# A minibinder for a SnoaL-like protein from Helotiales

A tyrosine on one of the target's helices offers a binder both an aromatic ring to lean on and a hydroxyl to pair with. The target is a SnoaL-like domain-containing protein from Helotiales, and the binder is a helical minibinder of 74 residues. All structures and effects on binding described here are computed, not measured.

Target sequence: MAKSKTSEEVSVLAAIQSFSDAIKENSAESLRSLTLSSGSCTRTGINPSSHVNISQAELVGYISDAAKYGDIEGRFDPDEALVKVDGDLAMVWTAWTSFKAGEMTHKGRIVFVLAKSKDDGKWLIVSMPITWSPFE

Starting binder sequence: PSKEEKEENRQEFLEKRKEEGKKILKLSELGDKAADDRLVFIAIFYASASGLPFDPDKKTIKEIRKMLKEEFGL

Predicted structure:
């Protein structure tokens, strides 16, 4: 029989779902509250020169600006996602797909790294390495 | 959205980012690697917002600078 998820695993996956929801709602406030602004977003490529890194604050700005063209969305399947929790550290390994106006534009694999916030005990996304390519 | 509406949205996005993008482009031309990373992300989002195919693994940073200048007016 499959084991139930712990309450912490559920909370971590809920934070990822909230991040997905914040993109769809185009809520820069929610995106900022779910992410450590100084944390990193690393896009990995085929070779060392195409590995690139920006802050999560910069990424939130780019997402928010892109959403002004029309509806954008990032989706994952919580049943496919692998979640690991150890104390105040968590990781979610999942497929991630991006949509614009209901059509898939990109797909890839993302690792969300989360830390439990000392201020309010909530899970914050502190980095999100991703391999992410145009959907063909 | 119609083709005309997509173009209007693209122009509004580019106008908002115009001065910031020019600064980042200039830094990239001067060899700032952090600016290069920002340009790759800007190009991904500009191309996505415009419905243009873009694969950063098939472009050099020089080609990305050229694309941003010629296609997006930076």
């Amino acid at each position: 029989m499959a084991k139930s998820k712990t309450s912490e695993e559920v909370s971590v996956l809920a934070a990822i779902q909230s991040f997905s929801d914040a993109i769809k709602e185009n809520s820069a406030e929610s995106l900022r509250s779910l992410t450590l602004s100084s944390g990193s977003c690393t896009r990995t490529g085929i070779n060392p020169s195409s590995h690139v890194n920006i802050s999560q604050a910069e990424l939130v700005g780019y997402i928010s600006d892109a959403a002004k063209y029309g509806d954008i969305e990032g989706r994952f399947d919580p049943d496919e996602a692998l979640v690991k929790v150890d104390g105040d550290l968590a990781m979610v390994w999942t497929a991630w797909t991006s949509f614009k106006a209901g059509e898939m534009t990109h797909k890839g694999r993302i690792v969300f790294v989360l830390a439990k916030s000392k201020d309010d005990g909530k899970w914050l996304i502190v980095s999100m390495p991703i391999t992410w390519s145009p959907f063909e | 959205p119609s083709k005309e509406e997509k173009e209007e949205n693209r122009q509004e996005f580019l106008e908002k980012r115009k001065e910031e993008g020019k600064k980042i482009l200039k830094l990239s031309e001067l060899g700032d690697k952090a600016a290069d990373d920002r340009l790759v992300f800007i190009a991904i989002f500009y191309a996505s917002a415009s419905g243009l195919p873009f694969d950063p693994d098939k472009k050099t940073i020089k080609e990305i600078r050229k694309m941003l200048k010629e296609e997006f007016g930076l």

The tyrosine is target Tyr62, which the binder's first and second helices both reach. Each variant makes one substitution in the parent sequence, meaning the best design so far, and is compared with it.

## Phe45Gly

Binder Phe45, on the second helix, rests against target Leu59, Tyr62, Ile63 and Trp132. The interaction made by the Phe45Gly variant is predicted to lose strength against the parent sequence, and the substitution is dropped.

No reliable bound arrangement emerges. Removing the ring probably leaves this hydrophobic patch unfilled, and glycine may also loosen the helix.

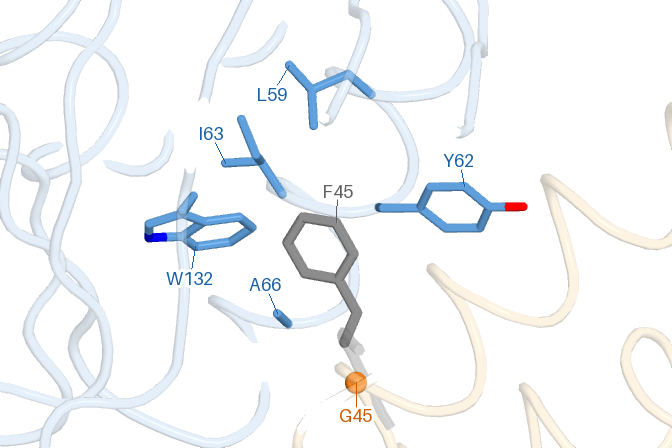
Phe45Gly near target Leu59, Tyr62, Ile63 and Trp132, with the old side chain in gray, the new residue in orange and target residues in blue. In every panel, a dashed line is a polar contact in that particular model; the text follows the consensus of the predictions, so the two can differ.

## Ser48Asp

Binder Ser48, on the second helix, makes a backbone hydrogen bond to target Lys100. The predicted effect of Ser48Asp is favorable for binding, and this variant becomes the parent sequence.

Asp48 keeps that bond, lies against Lys100, forms a salt bridge with it and hydrogen-bonds to target Tyr69. Pairing the lysine with a negative charge likely explains the gain, even though binder Phe45 and Ala49 give up some contacts.

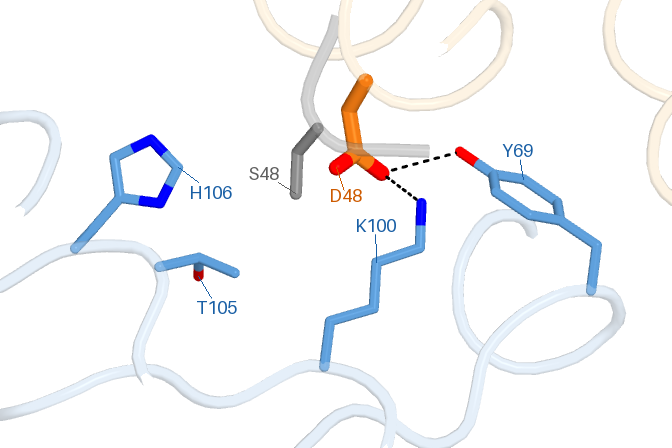
Ser48Asp with target Tyr69, Lys100, Thr105 and His106.

## Asn9Phe

Binder Asn9, on the first helix, touches target Lys68 and Tyr69 and hydrogen-bonds to the Lys68 backbone. In the model, Asn9Phe renders the binder no more or less sticky toward the target, so Asn9 stays.

The ring meets the same two residues without the hydrogen bond. Added nonpolar surface may roughly offset the lost polar contact.

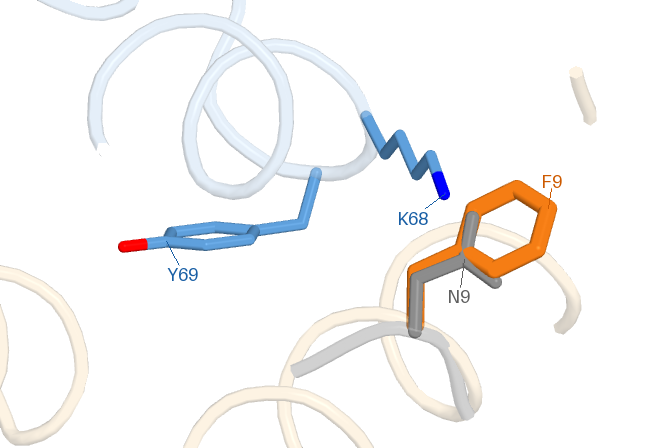
Asn9Phe beside target Lys68 and Tyr69.

## Asp57Asn

Binder Asp57, in a loop, forms a salt bridge with target Arg43 and sits against Gly45 and Ile46. It also hydrogen-bonds to target Ser50 and the Ile46 backbone, and makes a backbone hydrogen bond to Asn47. Given Asp57Asn, predicted binding drops, and the parent sequence keeps its aspartate.

The variant has no dependable placement on the target. Asparagine is nearly the same size but neutral, which suggests that the charge holds this network together.

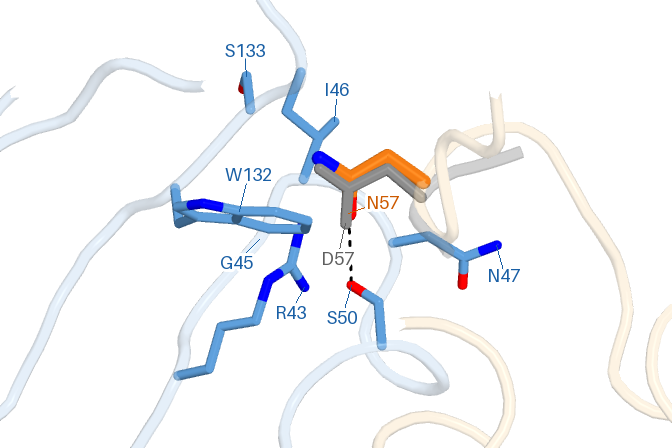
Asp57Asn among target Arg43, Gly45, Ile46, Asn47 and Ser50.

## Lys59Tyr

Binder Lys59, in the same loop, makes a backbone hydrogen bond to target Ser49. Variant Lys59Tyr is predicted to preserve affinity and is not carried forward.

The tyrosine only grazes target Asn47 and Ser49. This position probably lies too near the edge of the interface for a ring to be buried.

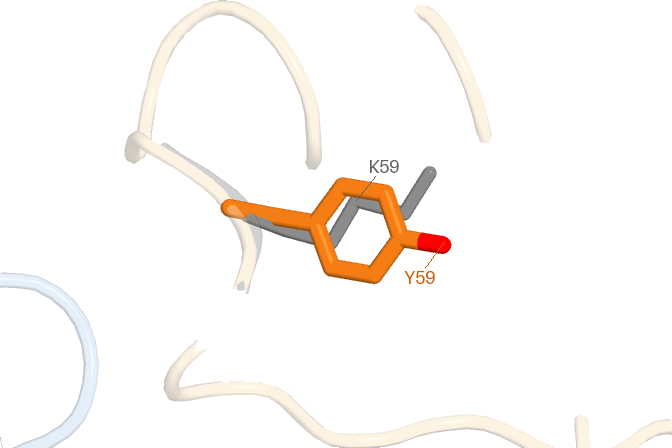
Lys59Tyr, with no target residue close enough to be drawn.

## Arg17Leu

Binder Arg17, on the first helix, lies against target Tyr62 and forms a salt bridge with Asp65. The modelled interaction of the Arg17Leu variant gains a great deal of strength. It becomes the parent sequence, which now carries both Leu17 and Asp48.

Leucine gives up the salt bridge but stays on Tyr62. Binder Glu20 now touches and hydrogen-bonds to that tyrosine, and binder Arg38 settles against target Glu58. A compact nonpolar side chain plausibly suits the ring better than a long charged one and lets its neighbors close in. The lost bridge may cost little because binder Lys16 also pairs with Asp65.

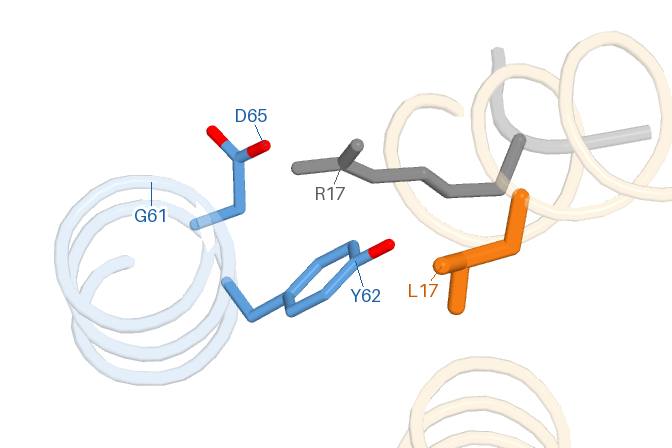
Arg17Leu next to target Gly61, Tyr62 and Asp65.

## Asp37Glu

Binder Asp37, on the second helix, contacts target Val52 and Asn53 and hydrogen-bonds to the Asn53 backbone. Asp37Glu has an unfavorable computed effect on binding and is set aside.

Glu37 retains only Val52, while binder Glu20 and Arg38 lose their packing against target Tyr62 and Glu58, respectively. The charge is unchanged, so the extra methylene probably puts the carboxylate out of register with the target strand.

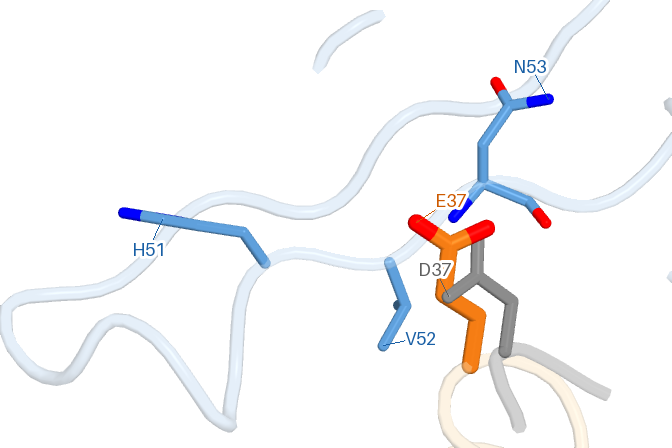
Asp37Glu beside target His51, Val52 and Asn53.

## Ile61Thr

Binder Ile61, on the third helix, has no lasting contact with the target. Ile61Thr is expected to leave the binder about as sticky as before, and the parent sequence stands.

Threonine makes no consistent contact either, so the target likely senses little of the change in polarity.

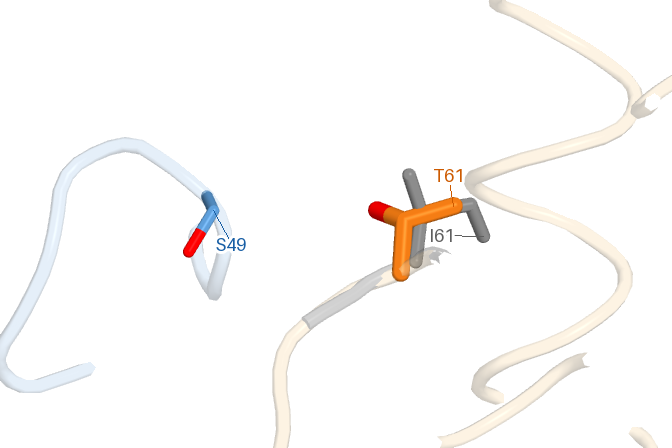
Ile61Thr near target Ser49.

## Asp37Ser

This substitution shortens and neutralizes binder Asp37, which touches target Val52 and Asn53 and bonds to the Asn53 backbone. With Asp37Ser, modelled binding falls, so Asp37 is retained.

Serine keeps all of those contacts, so they do not explain the loss. Farther away, binder Asp57 loses its packing on target Gly45 and Ile46 and gains a hydrogen bond to Ser133. The binder may sit a little differently without the carboxylate at position 37.

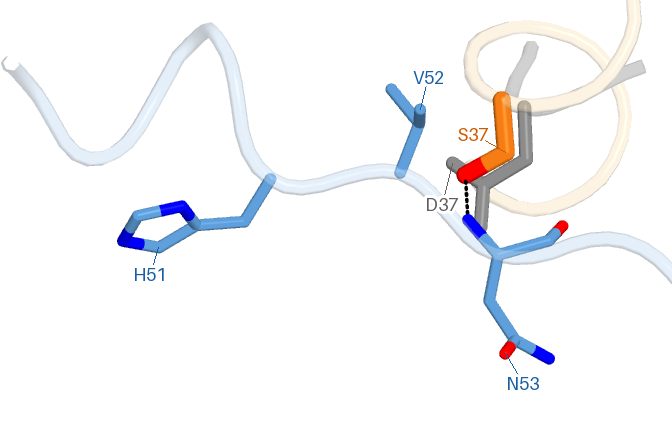
Asp37Ser with target His51, Val52 and Asn53.

## Asp48Tyr

In the current parent sequence, binder Asp48 forms a salt bridge with target Lys100. Variant Asp48Tyr is predicted to lower affinity and is discarded.

Tyrosine spreads across target Ile72, Lys100, Thr105 and His106 and makes a backbone hydrogen bond to Lys100, but it cannot form the salt bridge. Together with the serine comparison, this suggests that charge matters more here than contact area.

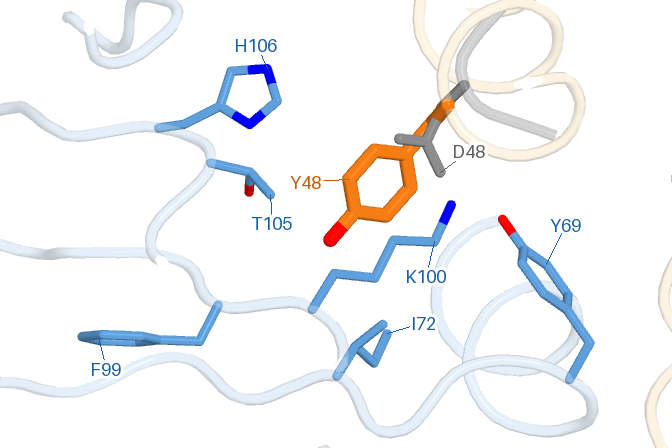
Asp48Tyr among target Tyr69, Ile72, Lys100, Thr105 and His106.

## Lys33Arg

Binder Lys33, on the second helix, just brushes target His51. The Lys33Arg interaction is predicted to keep the strength of the parent sequence, which remains unchanged.

Arginine adds a hydrogen bond to the His51 backbone. Such a peripheral bond may gain little over bonding to water.

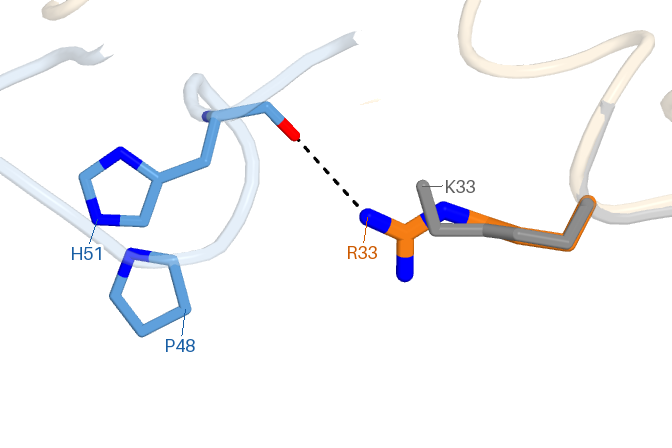
Lys33Arg near target Pro48 and His51.

## Lys59Asn

In this parent sequence, binder Lys59 in the loop has no persistent target partner. The computed effect of Lys59Asn is neutral for binding, and it is not adopted.

Asparagine finds no partner either, suggesting that neither length nor positive charge is needed here.

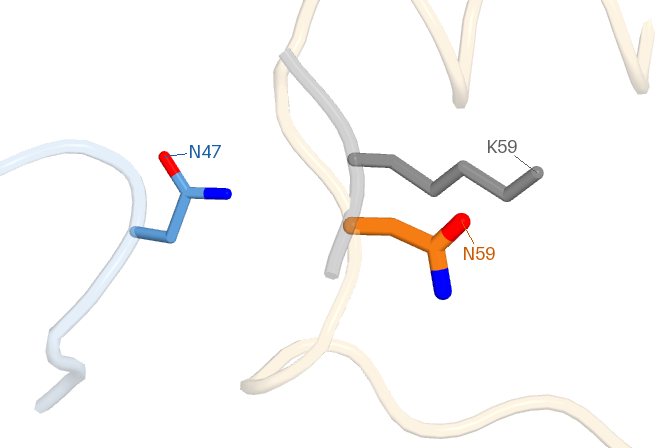
Lys59Asn near target Asn47.

## Phe45Leu

Binder Phe45 now nestles among target Leu59, Tyr62, Ile63 and Ala66. In the prediction, Phe45Leu makes the binder much less sticky toward the target, so Phe45 stays.

Leucine reaches only Tyr62. Binder Glu20 loses its hold on that tyrosine, Asp37 loses its bond to the target Asn53 backbone, and binder Asp37 and Val40 pick up contacts with target His51. Hydrophobicity alone seems insufficient: the broad ring probably both fills the patch and positions the helix.

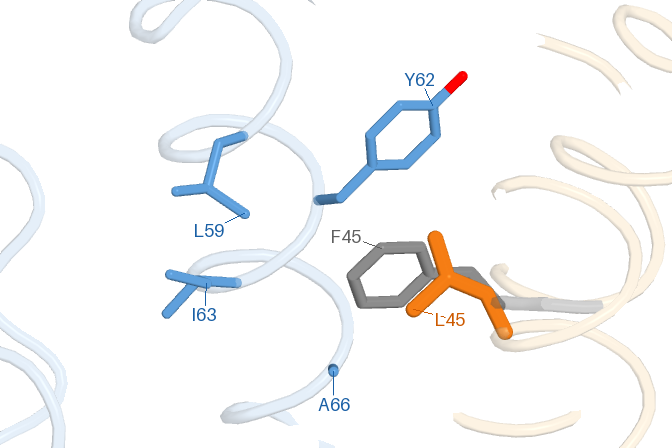
Phe45Leu against target Leu59, Tyr62, Ile63 and Ala66.

## Phe45Pro

Here proline replaces binder Phe45, the ring lying on target Leu59, Tyr62, Ile63 and Ala66. Given Phe45Pro, predicted binding drops sharply, and the variant is left behind.

Proline loses all of those partners and makes only faint contact with target Tyr69. Like glycine and leucine, it probably cannot fill the space. It also lacks the backbone NH needed for helical hydrogen bonding and may distort the helix.

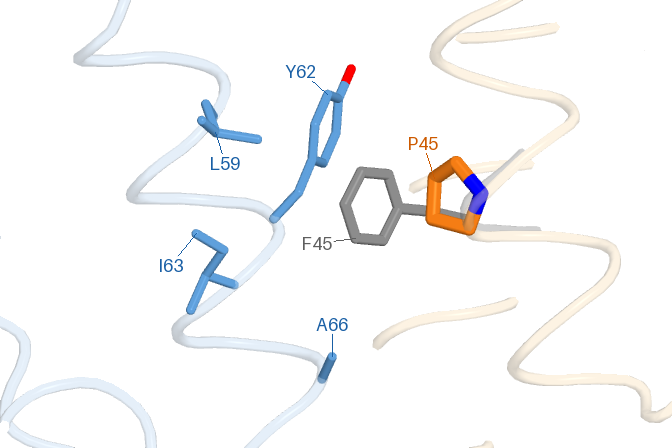
Phe45Pro with target Leu59, Tyr62, Ile63 and Ala66.

## Asp37Ile

Isoleucine brings a branched, nonpolar side chain to binder position 37, where aspartate meets target Val52 and Asn53 and bonds to the Asn53 backbone. Variant Asp37Ile is predicted to lower affinity greatly and is not kept.

Ile37 touches target Ser49 instead. Binder Glu20 and Arg38 lose contacts with target Tyr62, and binder Asp55 comes close to the like-charged target Glu136. Isoleucine cannot offer a side-chain hydrogen bond, and the binder appears to shift. With the glutamate and serine results, this points to a need for both the length and the charge of aspartate.

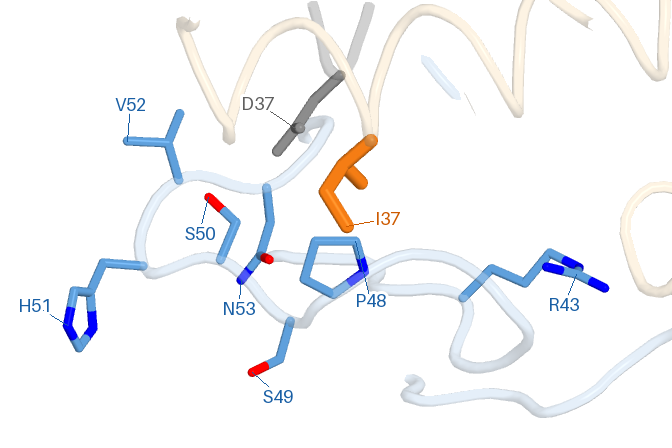
Asp37Ile near target Ser49, His51, Val52 and Asn53.

## Phe13Ile

Binder Phe13, on the first helix, covers target Tyr62, Asp65, Ala66 and Tyr69. The modelled interaction of Phe13Ile holds about the same strength, and the parent sequence keeps Phe13.

Isoleucine retains Asp65 and Tyr69, while binder Phe41 moves onto target Tyr62 and binder Asp48 gains contacts with Tyr69 and Lys100. These adjustments may compensate for the smaller side chain.

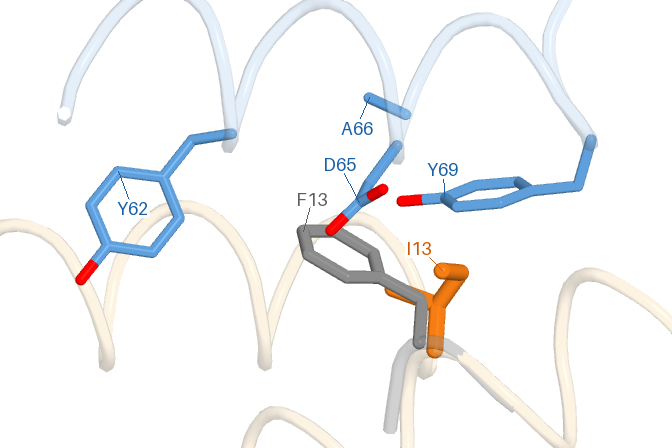
Phe13Ile beside target Tyr62, Asp65, Ala66 and Tyr69.

## Lys59Arg

This substitution keeps the positive charge of binder Lys59, a loop residue with no stable target contact. Lys59Arg is computed to be neutral for binding, and Lys59 stays.

Arginine also fails to engage the target consistently. As with tyrosine and asparagine, the side chain here seems to contribute little.

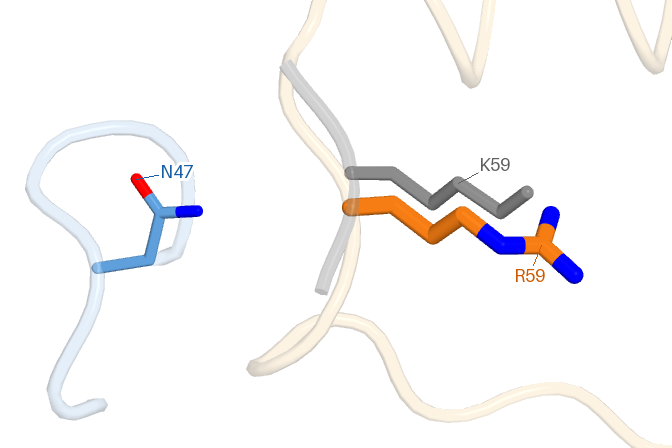
Lys59Arg near target Asn47.

## The resulting design

The best design overall carries Ser48Asp and Arg17Leu. Its predicted binding is far better than that of the starting binder, and its interface is modelled with confidence.

Final binder sequence: PSKEEKEENRQEFLEKLKEEGKKILKLSELGDKAADDRLVFIAIFYADASGLPFDPDKKTIKEIRKMLKEEFGL

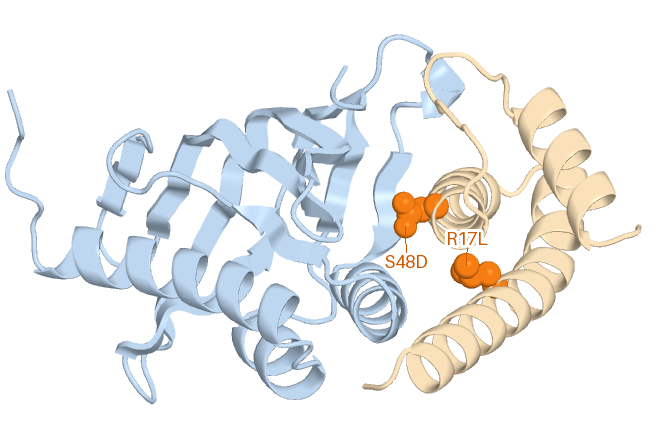
The whole final complex, with the target in pale blue, the binder in pale orange and the side chains that differ from the start as orange spheres.

## What this target wants from a binder

The predictions favor a nonpolar core around target Tyr62. Binder position 45 needs a large ring, here phenylalanine, to span target Leu59, Tyr62, Ile63 and Ala66. Position 17 does much better with leucine than with arginine, while position 13 accepts phenylalanine or isoleucine. Binder Val40 and Phe41 extend the packing to target Val52, and Glu20 and Arg38 hydrogen-bond to Tyr62, though no variant tests these four.

Around that core, the predictions favor aspartate at binder position 57 for target Arg43 and its neighboring loop, at position 48 for target Lys100, and at position 37 for the target Asn53 backbone. Binder positions 9, 33, 59 and 61 tolerate the substitutions tried but gain nothing from them.

The predictions argue against shrinking Phe45, neutralizing any of these aspartates or lengthening Asp37. They also caution against judging a side chain by how much it touches: tyrosine at position 48 reaches more of the target than aspartate does, yet is expected to bind less well.